Redesigning a nanobody against an acyl carrier protein

The target is an acyl carrier protein from an uncultured Mailhella species.

Target sequence: MNKEKQVYSLLSDILGKDAEYLKSHASETGLWDSLKRIELVFALEEQFEVTFSPAQIAELKTVQNILDIVGKA

Starting nanobody, numbered sequentially along the chain: EVQLVESGGGQVETGGSLRLSCQASGSALSLYNVAWFRQRPGKEREFVATIFRRGDSTTYGSSVKGRFTISRDNAKSTVYLQMNSLKPEDTAVYYCYARRNGRGSWGQGTQVTVSS

In silico complex, binder last:
Amino acid sequence: MNKEKQVYSLLSDILGKDAEYLKSHASETGLWDSLKRIELVFALEEQFEVTFSPAQIAELKTVQNILDIVGKA
Amino acid sequence: EVQLVESGGGQVETGGSLRLSCQASGSALSLYNVAWFRQRPGKEREFVATIFRRGDSTTYGSSVKGRFTISRDNAKSTVYLQMNSLKPEDTAVYYCYARRNGRGSWGQGTQVTVSS
């Protein structure tokens, strides 16, 4: 399963929204609050072995932000 | 599954300090990413600080950076939140959260009240 599919599966599990909804809203903010943001950070670190800087955590607001970070790893 | 118990909350005057503890049982806390959250009256829970299992790197919410310090004592299976220069806005229930292997656990919270 490619990284993009893995990201959407992870997001769907944590946010309770289906992958097609998340794909169509990939550039939108407001899909998660600060609690969910940290849950996502921890889950992404575990699954993709990425390390988040303080700036990346503060600006983790859209699905596209996540795809960009995971894509570089 | 890890069980988490927060302690160290209480009432303190503006400018004061408190140290919160999050003690784990059932598993070694050194294996977990750990975060502190808080819930201010009428607000949603908000991120305060995290300590990552790898390298013990830390990150802080902007409202507490420079005043709060998260640390870990693996021998006691405990994560601490040192809170200095407390303000009335820091009044909240503080929660510890630990996550490993796709599972997260929350403590029950400890109340911090900062009076003017």

All structures and binding outcomes here are computed predictions, and none has been tested by experiment.

1. The first design makes two changes in the nanobody's CDR3, N to R at position 101 and G to K at position 102. Both original residues form backbone hydrogen bonds with target E46. Predicted affinity for this variant stays about the same. The new residues keep those bonds, and nanobody R54 comes to rest against target E45. Positive charges might seem well suited to a neighboring glutamate, but neither new side chain forms a salt bridge, which may explain why little is gained. The starting nanobody remains the running best.

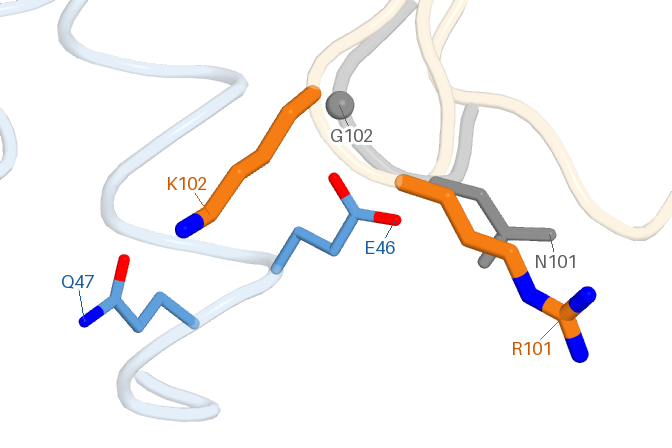
The changes N to R at position 101 and G to K at position 102 are shown near target E46 and Q47, with old side chains in gray, new ones in orange and target residues in blue. Dashes in these pictures mark polar contacts in a single prediction; some don't hold up in repeat predictions, and the text doesn't count them.

2. This design changes T to F at position 59 in CDR2, where the threonine lies against target P54 and I57. Applied to the running best, the change favors predicted binding. F59 keeps both partners and also reaches target A58, although nanobody Y97 loses its packing against target E39. Proline, isoleucine and alanine make a nonpolar patch, and a broad aromatic ring probably covers it better than a short, partly polar side chain. This design becomes the running best.

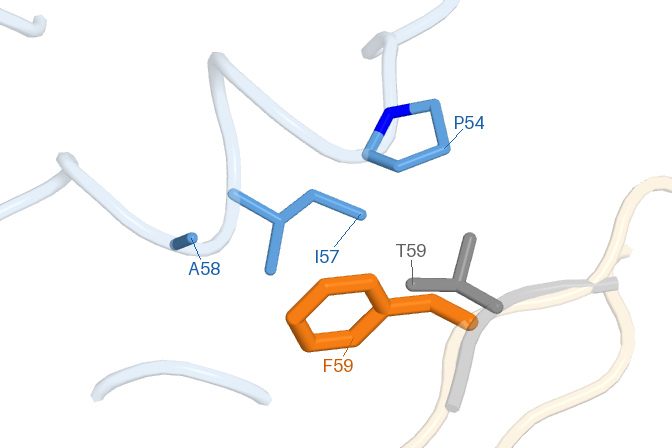
The change from T to F at position 59 is shown with target P54, I57 and A58.

3. Here S becomes P at position 57 in CDR2, and R becomes Y at position 99 in CDR3. The serine has no lasting contact with the target, while the arginine leans on target F42. It seems that the pair, when placed in the running best, is favorable to predicted binding. Nanobody P57 now meets target P54, and Y99 spreads across target F42, A43 and E46. Nanobody T50 and R54 lose their packing against target F42 and E49, respectively. Both new rings plausibly bury more surface, and proline may also stiffen its loop, but the credit cannot be divided between them. Both changes are carried forward.

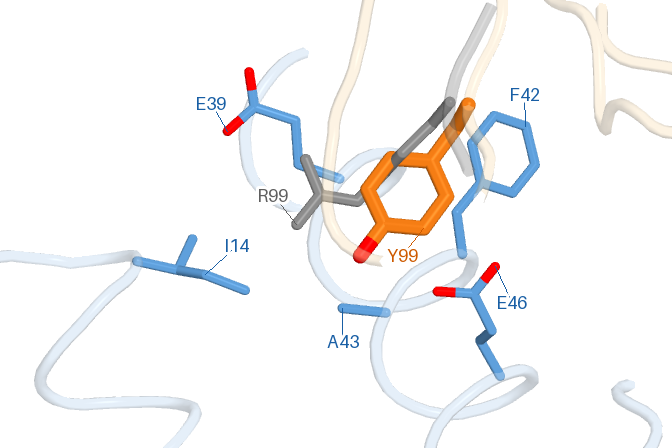
The change from R to Y at position 99 is shown with target I14, E39, F42, A43 and E46.

4. This design combines A to P at position 28 in CDR1 with G to K at position 102. The alanine makes no steady contact, and the glycine bonds to target E46 through the backbone. Predicted affinity is essentially unchanged. P28 also stays clear of the target, and K102 preserves the backbone bond. Nanobody F47 loses its packing against target S34, as does nanobody Y99 against target E46. Neither new side chain finds a partner, which is consistent with the level result, and neither change is kept.

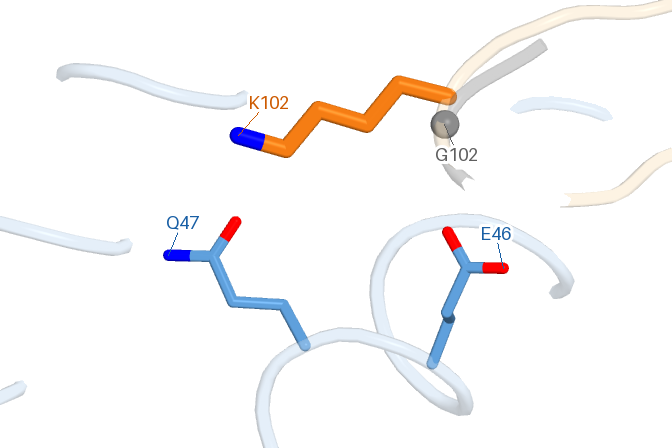
The change from G to K at position 102 is shown with target E46 and Q47.

5. The changes are N to F at position 33 in CDR1 and Y to R at position 99. N33 touches target F42 and hydrogen-bonds to target E45, while Y99 covers target F42, A43 and E46. Applied to the running best, the pair strongly disfavors predicted binding. The complex cannot be modelled with confidence, so no new contacts can be described. Phenylalanine cannot supply the asparagine's hydrogen bond, and arginine lacks the tyrosine's ring. Either loss could matter, and the design is set aside.

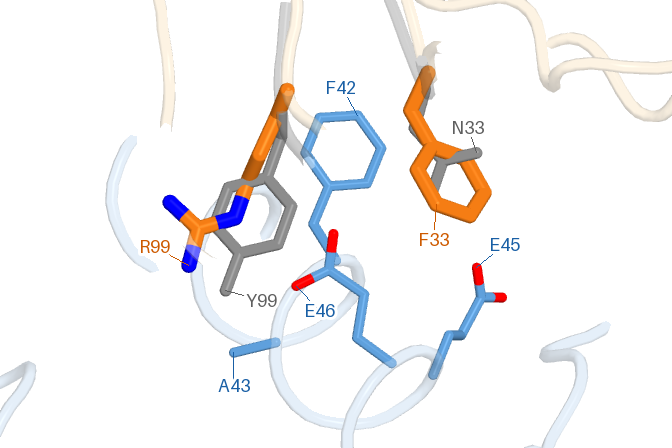
The changes N to F at position 33 and Y to R at position 99 are shown with target F42, A43, E45 and E46.

6. This design changes Y to G at position 97 in CDR3, where the tyrosine rests against target F42. It seems that glycine here is unfavorable to predicted binding. G97 makes no steady contact. In addition, nanobody Y99 slips away from target A43 and E46, and nanobody P57 from target P54. Because the losses spread beyond the changed site, the cause may be the backbone freedom that glycine introduces more than the missing ring itself. Y97 is retained.

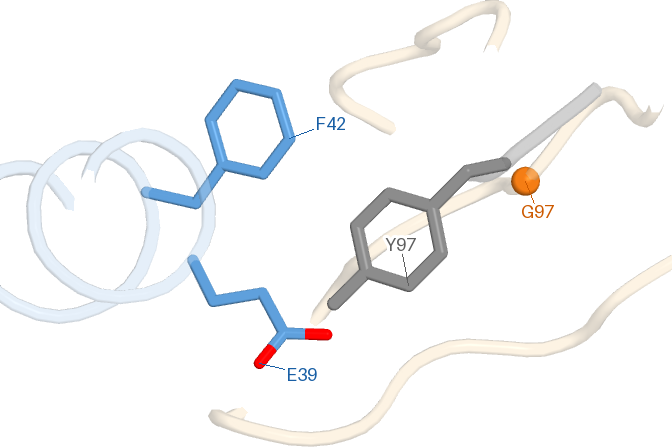
The change from Y to G at position 97 is shown with target E39 and F42.

7. Next, Y becomes F at position 99, removing only the hydroxyl from the ring that contacts target F42, A43 and E46. Predicted affinity for this variant stays about level. F99 touches the same residues as the tyrosine. This suggests that the ring does the work at this position and that the hydroxyl adds little in this setting. The running best keeps Y99.

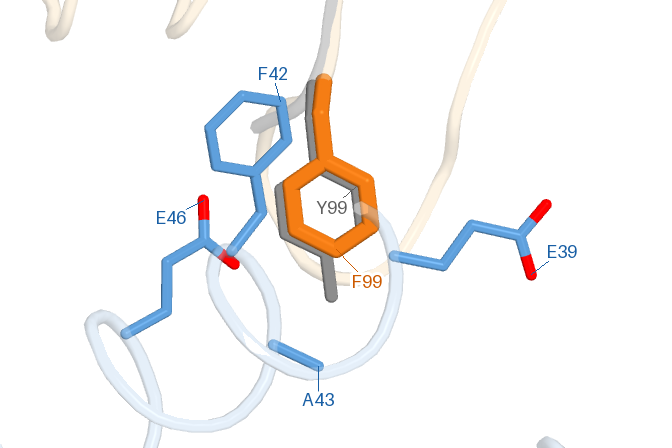
The change from Y to F at position 99 is shown with target E39, F42, A43 and E46.

8. This design changes R to K at position 100 and N to R at position 101, both in CDR3. R100 only grazes target E46, and N101 forms a backbone hydrogen bond with it. Applied to the running best, the pair disfavors predicted binding. K100 and R101 behave much like the residues they replace, and the only contact lost is between nanobody F47 and target S34. That contact also disappeared in design 4 without a predicted penalty, so the contacts do not explain this decline. Neither change is kept.

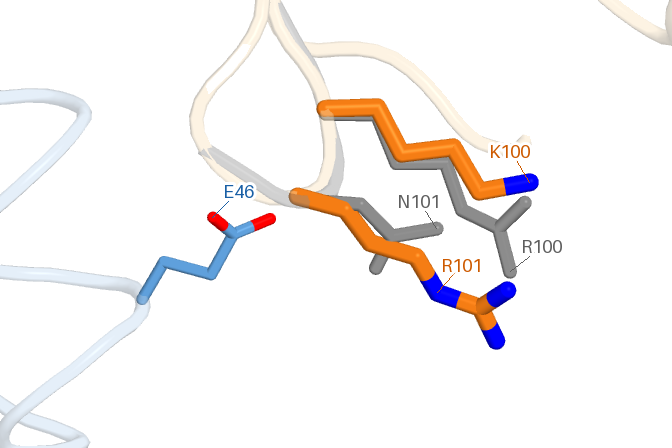
The changes R to K at position 100 and N to R at position 101 are shown with target E46.

9. The changes are F to P at position 52 in CDR2 and N to K at position 101. Nanobody F52 nestles among target V41, F42, E45 and I57, while N101 has its backbone bond to target E46. It seems that this pair is highly unfavorable to predicted binding. K101 keeps the backbone bond, but P52 has no lasting hold on the target. Nanobody N33 loses its hydrogen bond to target E45, and nanobody F47 its packing against target S34. New contacts from nanobody T50 to target I38 and F42, and from nanobody P57 to target T51, do not compensate. Removing a large ring from a mostly hydrophobic site is the likeliest cause, although it is not tested alone. The running best stands.

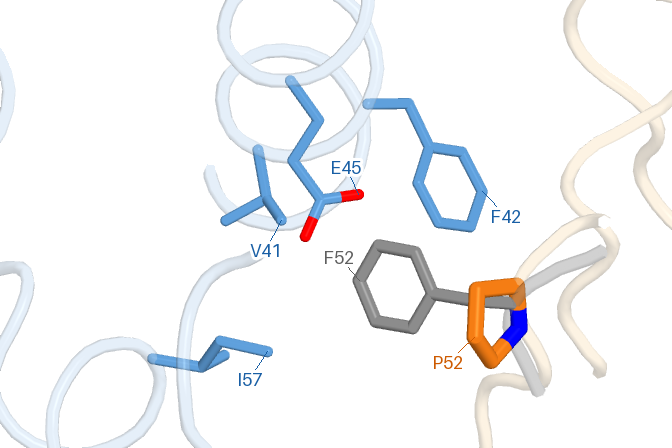
The change from F to P at position 52 is shown with target V41, F42, E45 and I57.

10. This design changes N to Y at position 33 and T to L at position 50 in CDR2. N33 contacts target F42 and hydrogen-bonds to target E45, while T50 just brushes target F42. Predicted affinity for this variant goes down. Y33 touches target F42, E45 and E46, and hydrogen-bonds to both E45 and the backbone of E46. L50 reaches target I38 and F42. However, nanobody F47 loses its backbone bond and packing with target S34, and nanobody F52 parts from target I57. The two larger side chains may prop the surfaces apart, so that local gains cost fit elsewhere. Both changes are dropped.

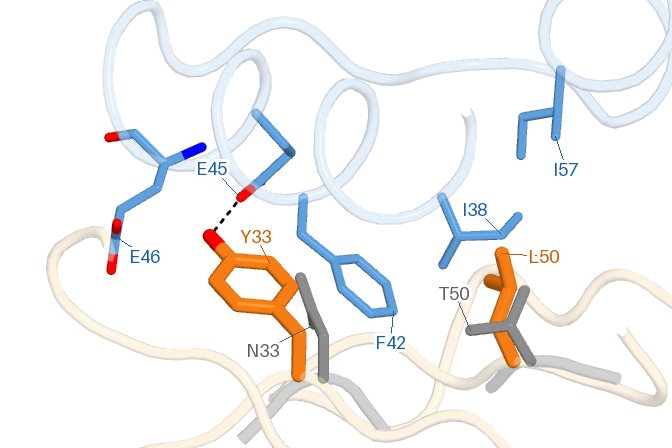
The changes N to Y at position 33 and T to L at position 50 are shown with target I38, F42, E45, E46 and I57.

11. Here N to F at position 33 is made alone, replacing the residue that touches target F42 and hydrogen-bonds to target E45. Applied to the running best, the change heavily disfavors predicted binding. F33 lies against target F42, E45 and E46 but forms no hydrogen bond. Nanobody T50 gains contact with target F42, while nanobody F47 and P57 lose their packing against target S34 and P54, respectively. A nonpolar ring probably shields the glutamates from water without offering a polar partner in return. This would fit the milder decline in design 10, where tyrosine keeps the bond, and this change alone could account for the result of design 5. N33 stays.

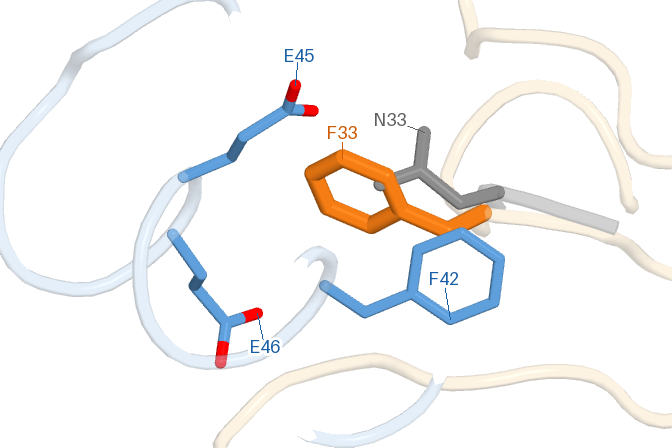
The change from N to F at position 33 is shown with target F42, E45 and E46.

12. This design changes N to E at position 33 and Y to R at position 97. Both original residues touch target F42, and N33 also bonds to target E45. It seems that the pair is very unfavorable to predicted binding. E33 still touches F42 but puts a negative charge beside E45. R97 trades the contact with F42 for a salt bridge to target E39, and nanobody Y99 loses contact with target E46. Repulsion in place of a hydrogen bond is a plausible cause, though the arginine may contribute despite its salt bridge. Neither change is kept.

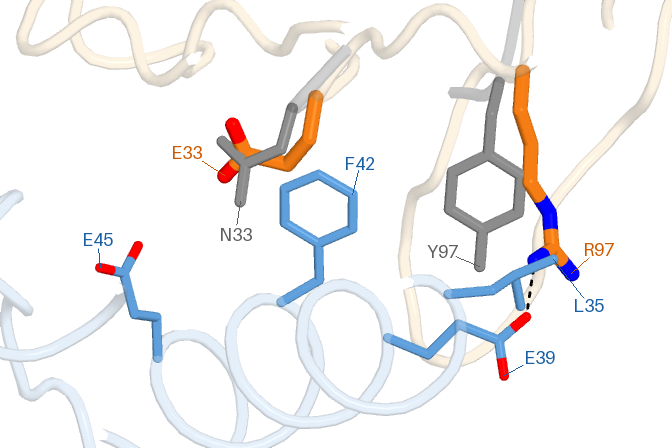
The changes N to E at position 33 and Y to R at position 97 are shown with target L35, E39, F42 and E45.

13. The changes are F to I at position 59 and G to E at position 102. F59 covers target P54, I57 and A58, and G102 forms a backbone bond with target E46. Predicted affinity for this variant falls sharply. I59 no longer reaches A58, while E102 keeps the backbone bond. Nanobody F47 lets go of target S34, and nanobody Y99 of target E46, although nanobody T50 gains contact with target F42 and nanobody R54 forms a salt bridge with target E45. Poorer coverage of the nonpolar patch and added negative charge near an acidic surface could both be responsible. The running best is unchanged.

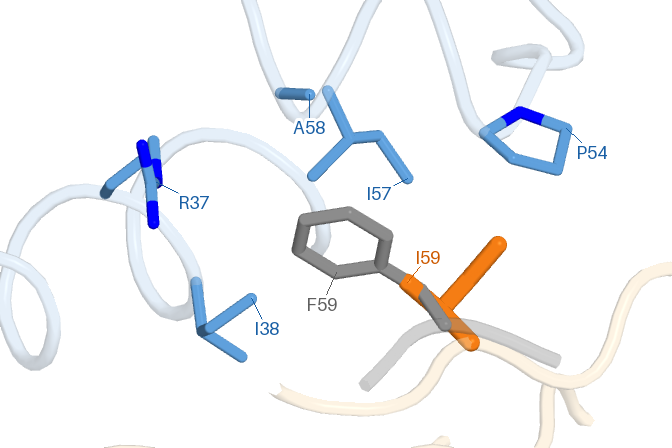
The change from F to I at position 59 is shown with target R37, I38, P54, I57 and A58.

14. This design changes Y to V at position 99, where the ring spans target F42, A43 and E46. Applied to the running best, valine strongly disfavors predicted binding. V99 reaches only F42. Nanobody Y97 also loses contact with that residue, and nanobody F47 loses its bond and packing with target S34. Since phenylalanine is tolerated in design 7, hydrophobicity alone appears insufficient, and the site seems to need the reach and flat face of an aromatic ring. Y99 is retained.

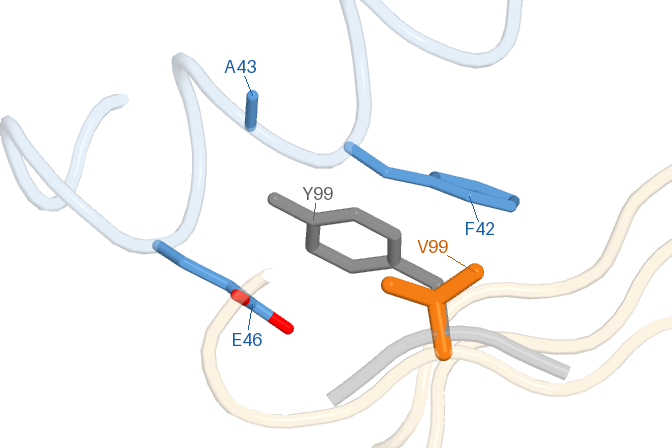
The change from Y to V at position 99 is shown with target F42, A43 and E46.

15. Here V becomes T at position 34 in CDR1, and G becomes K at position 102. The valine has only a glancing contact with target F42, and the glycine bonds to target E46 through the backbone. It seems that the pair is favorable to predicted binding. The contacts do not explain why, since both new residues repeat those of the old. Lysine may complement the acidic surface from a distance, but it brings no net gain alongside other changes in designs 1 and 4. The threonine or the combination may therefore matter, perhaps through loop shape. Both changes enter the running best.

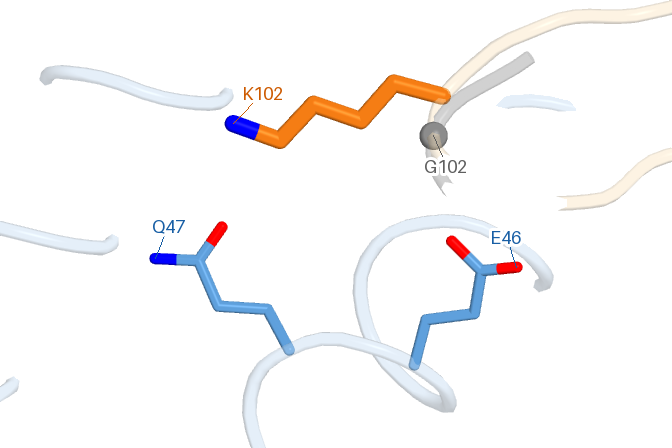
The change from G to K at position 102 is shown with target E46 and Q47.

16. This design combines A to P at position 28 with Y to A at position 97. A28 has no steady partner, and Y97 rests against target F42. Predicted affinity for this variant stays about the same. Neither new residue holds a contact with the target. Nanobody Y99 leaves target A43 and instead touches and hydrogen-bonds to target E39, while nanobody F59 gains target I38. These adjustments may offset the missing ring, and alanine restrains the backbone more than the glycine of design 6. The changes are not carried forward.

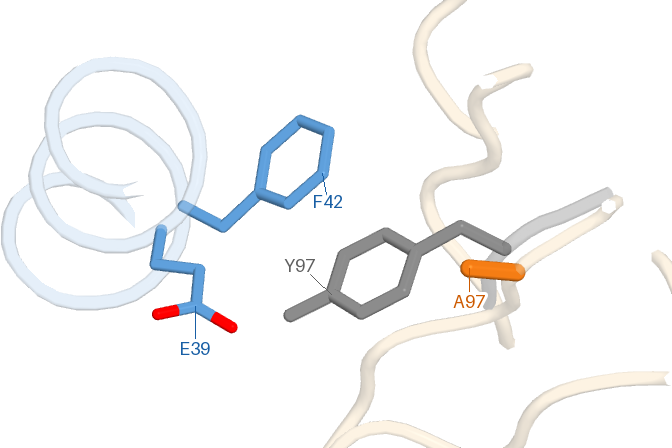
The change from Y to A at position 97 is shown with target E39 and F42.

17. The changes are L to I at position 29 in CDR1 and, again, Y to A at position 97. L29 has no lasting target contact, and Y97 touches target F42. Applied to the running best, the pair is about neutral for predicted binding. Neither I29 nor A97 engages the target steadily. Once more, nanobody Y99 exchanges target A43 for packing and a hydrogen bond with target E39, and nanobody F59 reaches target I38. The same response with a different accompanying change suggests that the alanine causes it, and that the ring at 97 is dispensable here. The running best stands.

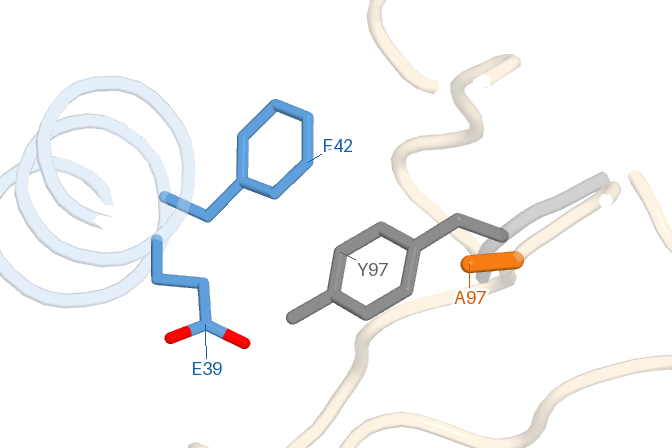
The change from Y to A at position 97 is shown beside target E39 and F42.

18. This design changes R to S at position 53 in CDR2 and Y to F at position 97. R53 forms a salt bridge with target E45, and Y97 lies against target F42. It seems that the pair is unfavorable to predicted binding. F97 keeps the contact with F42, but S53 has no steady partner. Nanobody F59 shifts from target R37 to target I38. As position 97 tolerates even alanine, the lost salt bridge is the likelier cause, although it is not isolated. Neither change is kept.

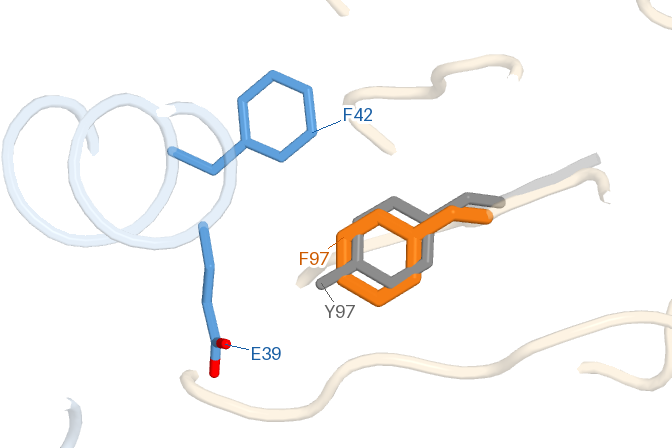
The change from Y to F at position 97 is shown with target E39 and F42.

19. Here F returns to T at position 59, and Y becomes F at position 99. In the running best, F59 touches target R37, P54, I57 and A58, while Y99 covers target F42, A43 and E46. Predicted affinity for this variant goes down. T59 keeps only P54 and I57, whereas F99 retains the tyrosine's partners and adds target E39. Nanobody T50 gains target I38 and F42, and nanobody K102 gains target L10, while nanobody F47 loses its packing against target S34. Given designs 2 and 7, the loss of the ring at 59 probably accounts for the decline. Both changes are dropped.

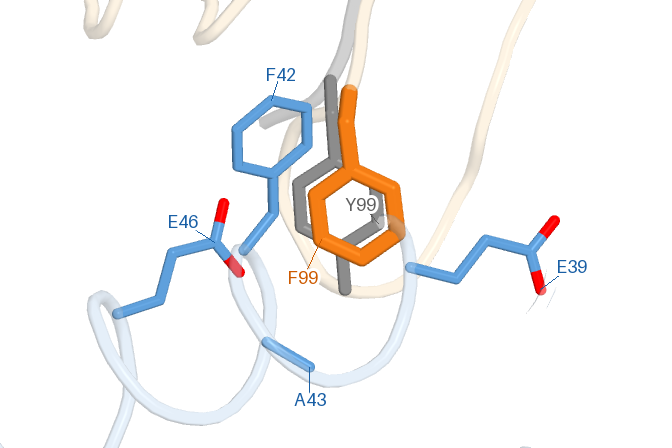
The change from Y to F at position 99 is shown with target E39, F42, A43 and E46.

The best design overall is design 15. It carries V to T at position 34, S to P at position 57, T to F at position 59, R to Y at position 99 and G to K at position 102. Its interface is modelled with confidence, and it is predicted to bind far better than the starting nanobody.

Final sequence: EVQLVESGGGQVETGGSLRLSCQASGSALSLYNTAWFRQRPGKEREFVATIFRRGDPTFYGSSVKGRFTISRDNAKSTVYLQMNSLKPEDTAVYYCYAYRNKRGSWGQGTQVTVSS

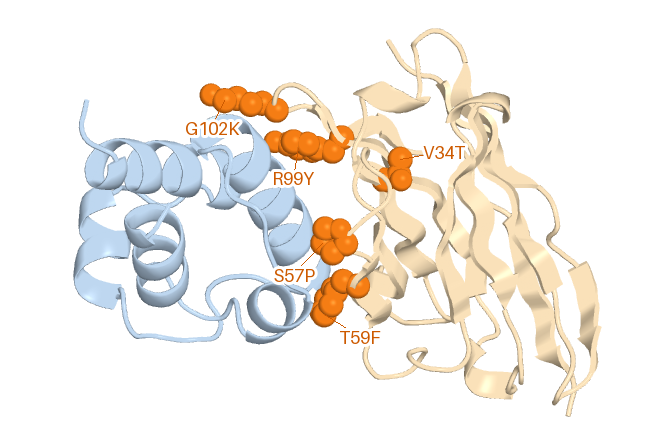
The whole final complex is shown with the target in pale blue, the nanobody in pale orange and the side chains that differ from the start as orange spheres.

Against this largely helical site, the predictions favor aromatic rings over the nonpolar surface and polar or positive partners for the glutamates beside it. Nanobody position 59 does best with phenylalanine over target P54, I57 and A58, and position 99 with tyrosine or phenylalanine across target F42, A43 and E46. Nanobody F52 appears to anchor the site between them, at target V41, F42 and I57. Proline at nanobody position 57 adds contact with target P54, though its benefit is seen only in combination. The framework residues F37, R45, F47 and W106 together cover target S34, L35 and I38, but their importance is untested.

At target E45, the predictions favor a compact hydrogen-bond donor at nanobody position 33 and, less certainly, arginine at position 53. Nanobody positions 101 and 102 hold target E46 through backbone bonds that survive different side chains, and lysine at 102 is favored when paired with threonine at 34. Position 97 accepts tyrosine or alanine. The clearest changes to avoid are phenylalanine at 33, valine at 99 and glycine at 97. Paired changes also argue against losing the ring at 52, enlarging 33 and 50 together, and placing negative charge near target E45 and E46.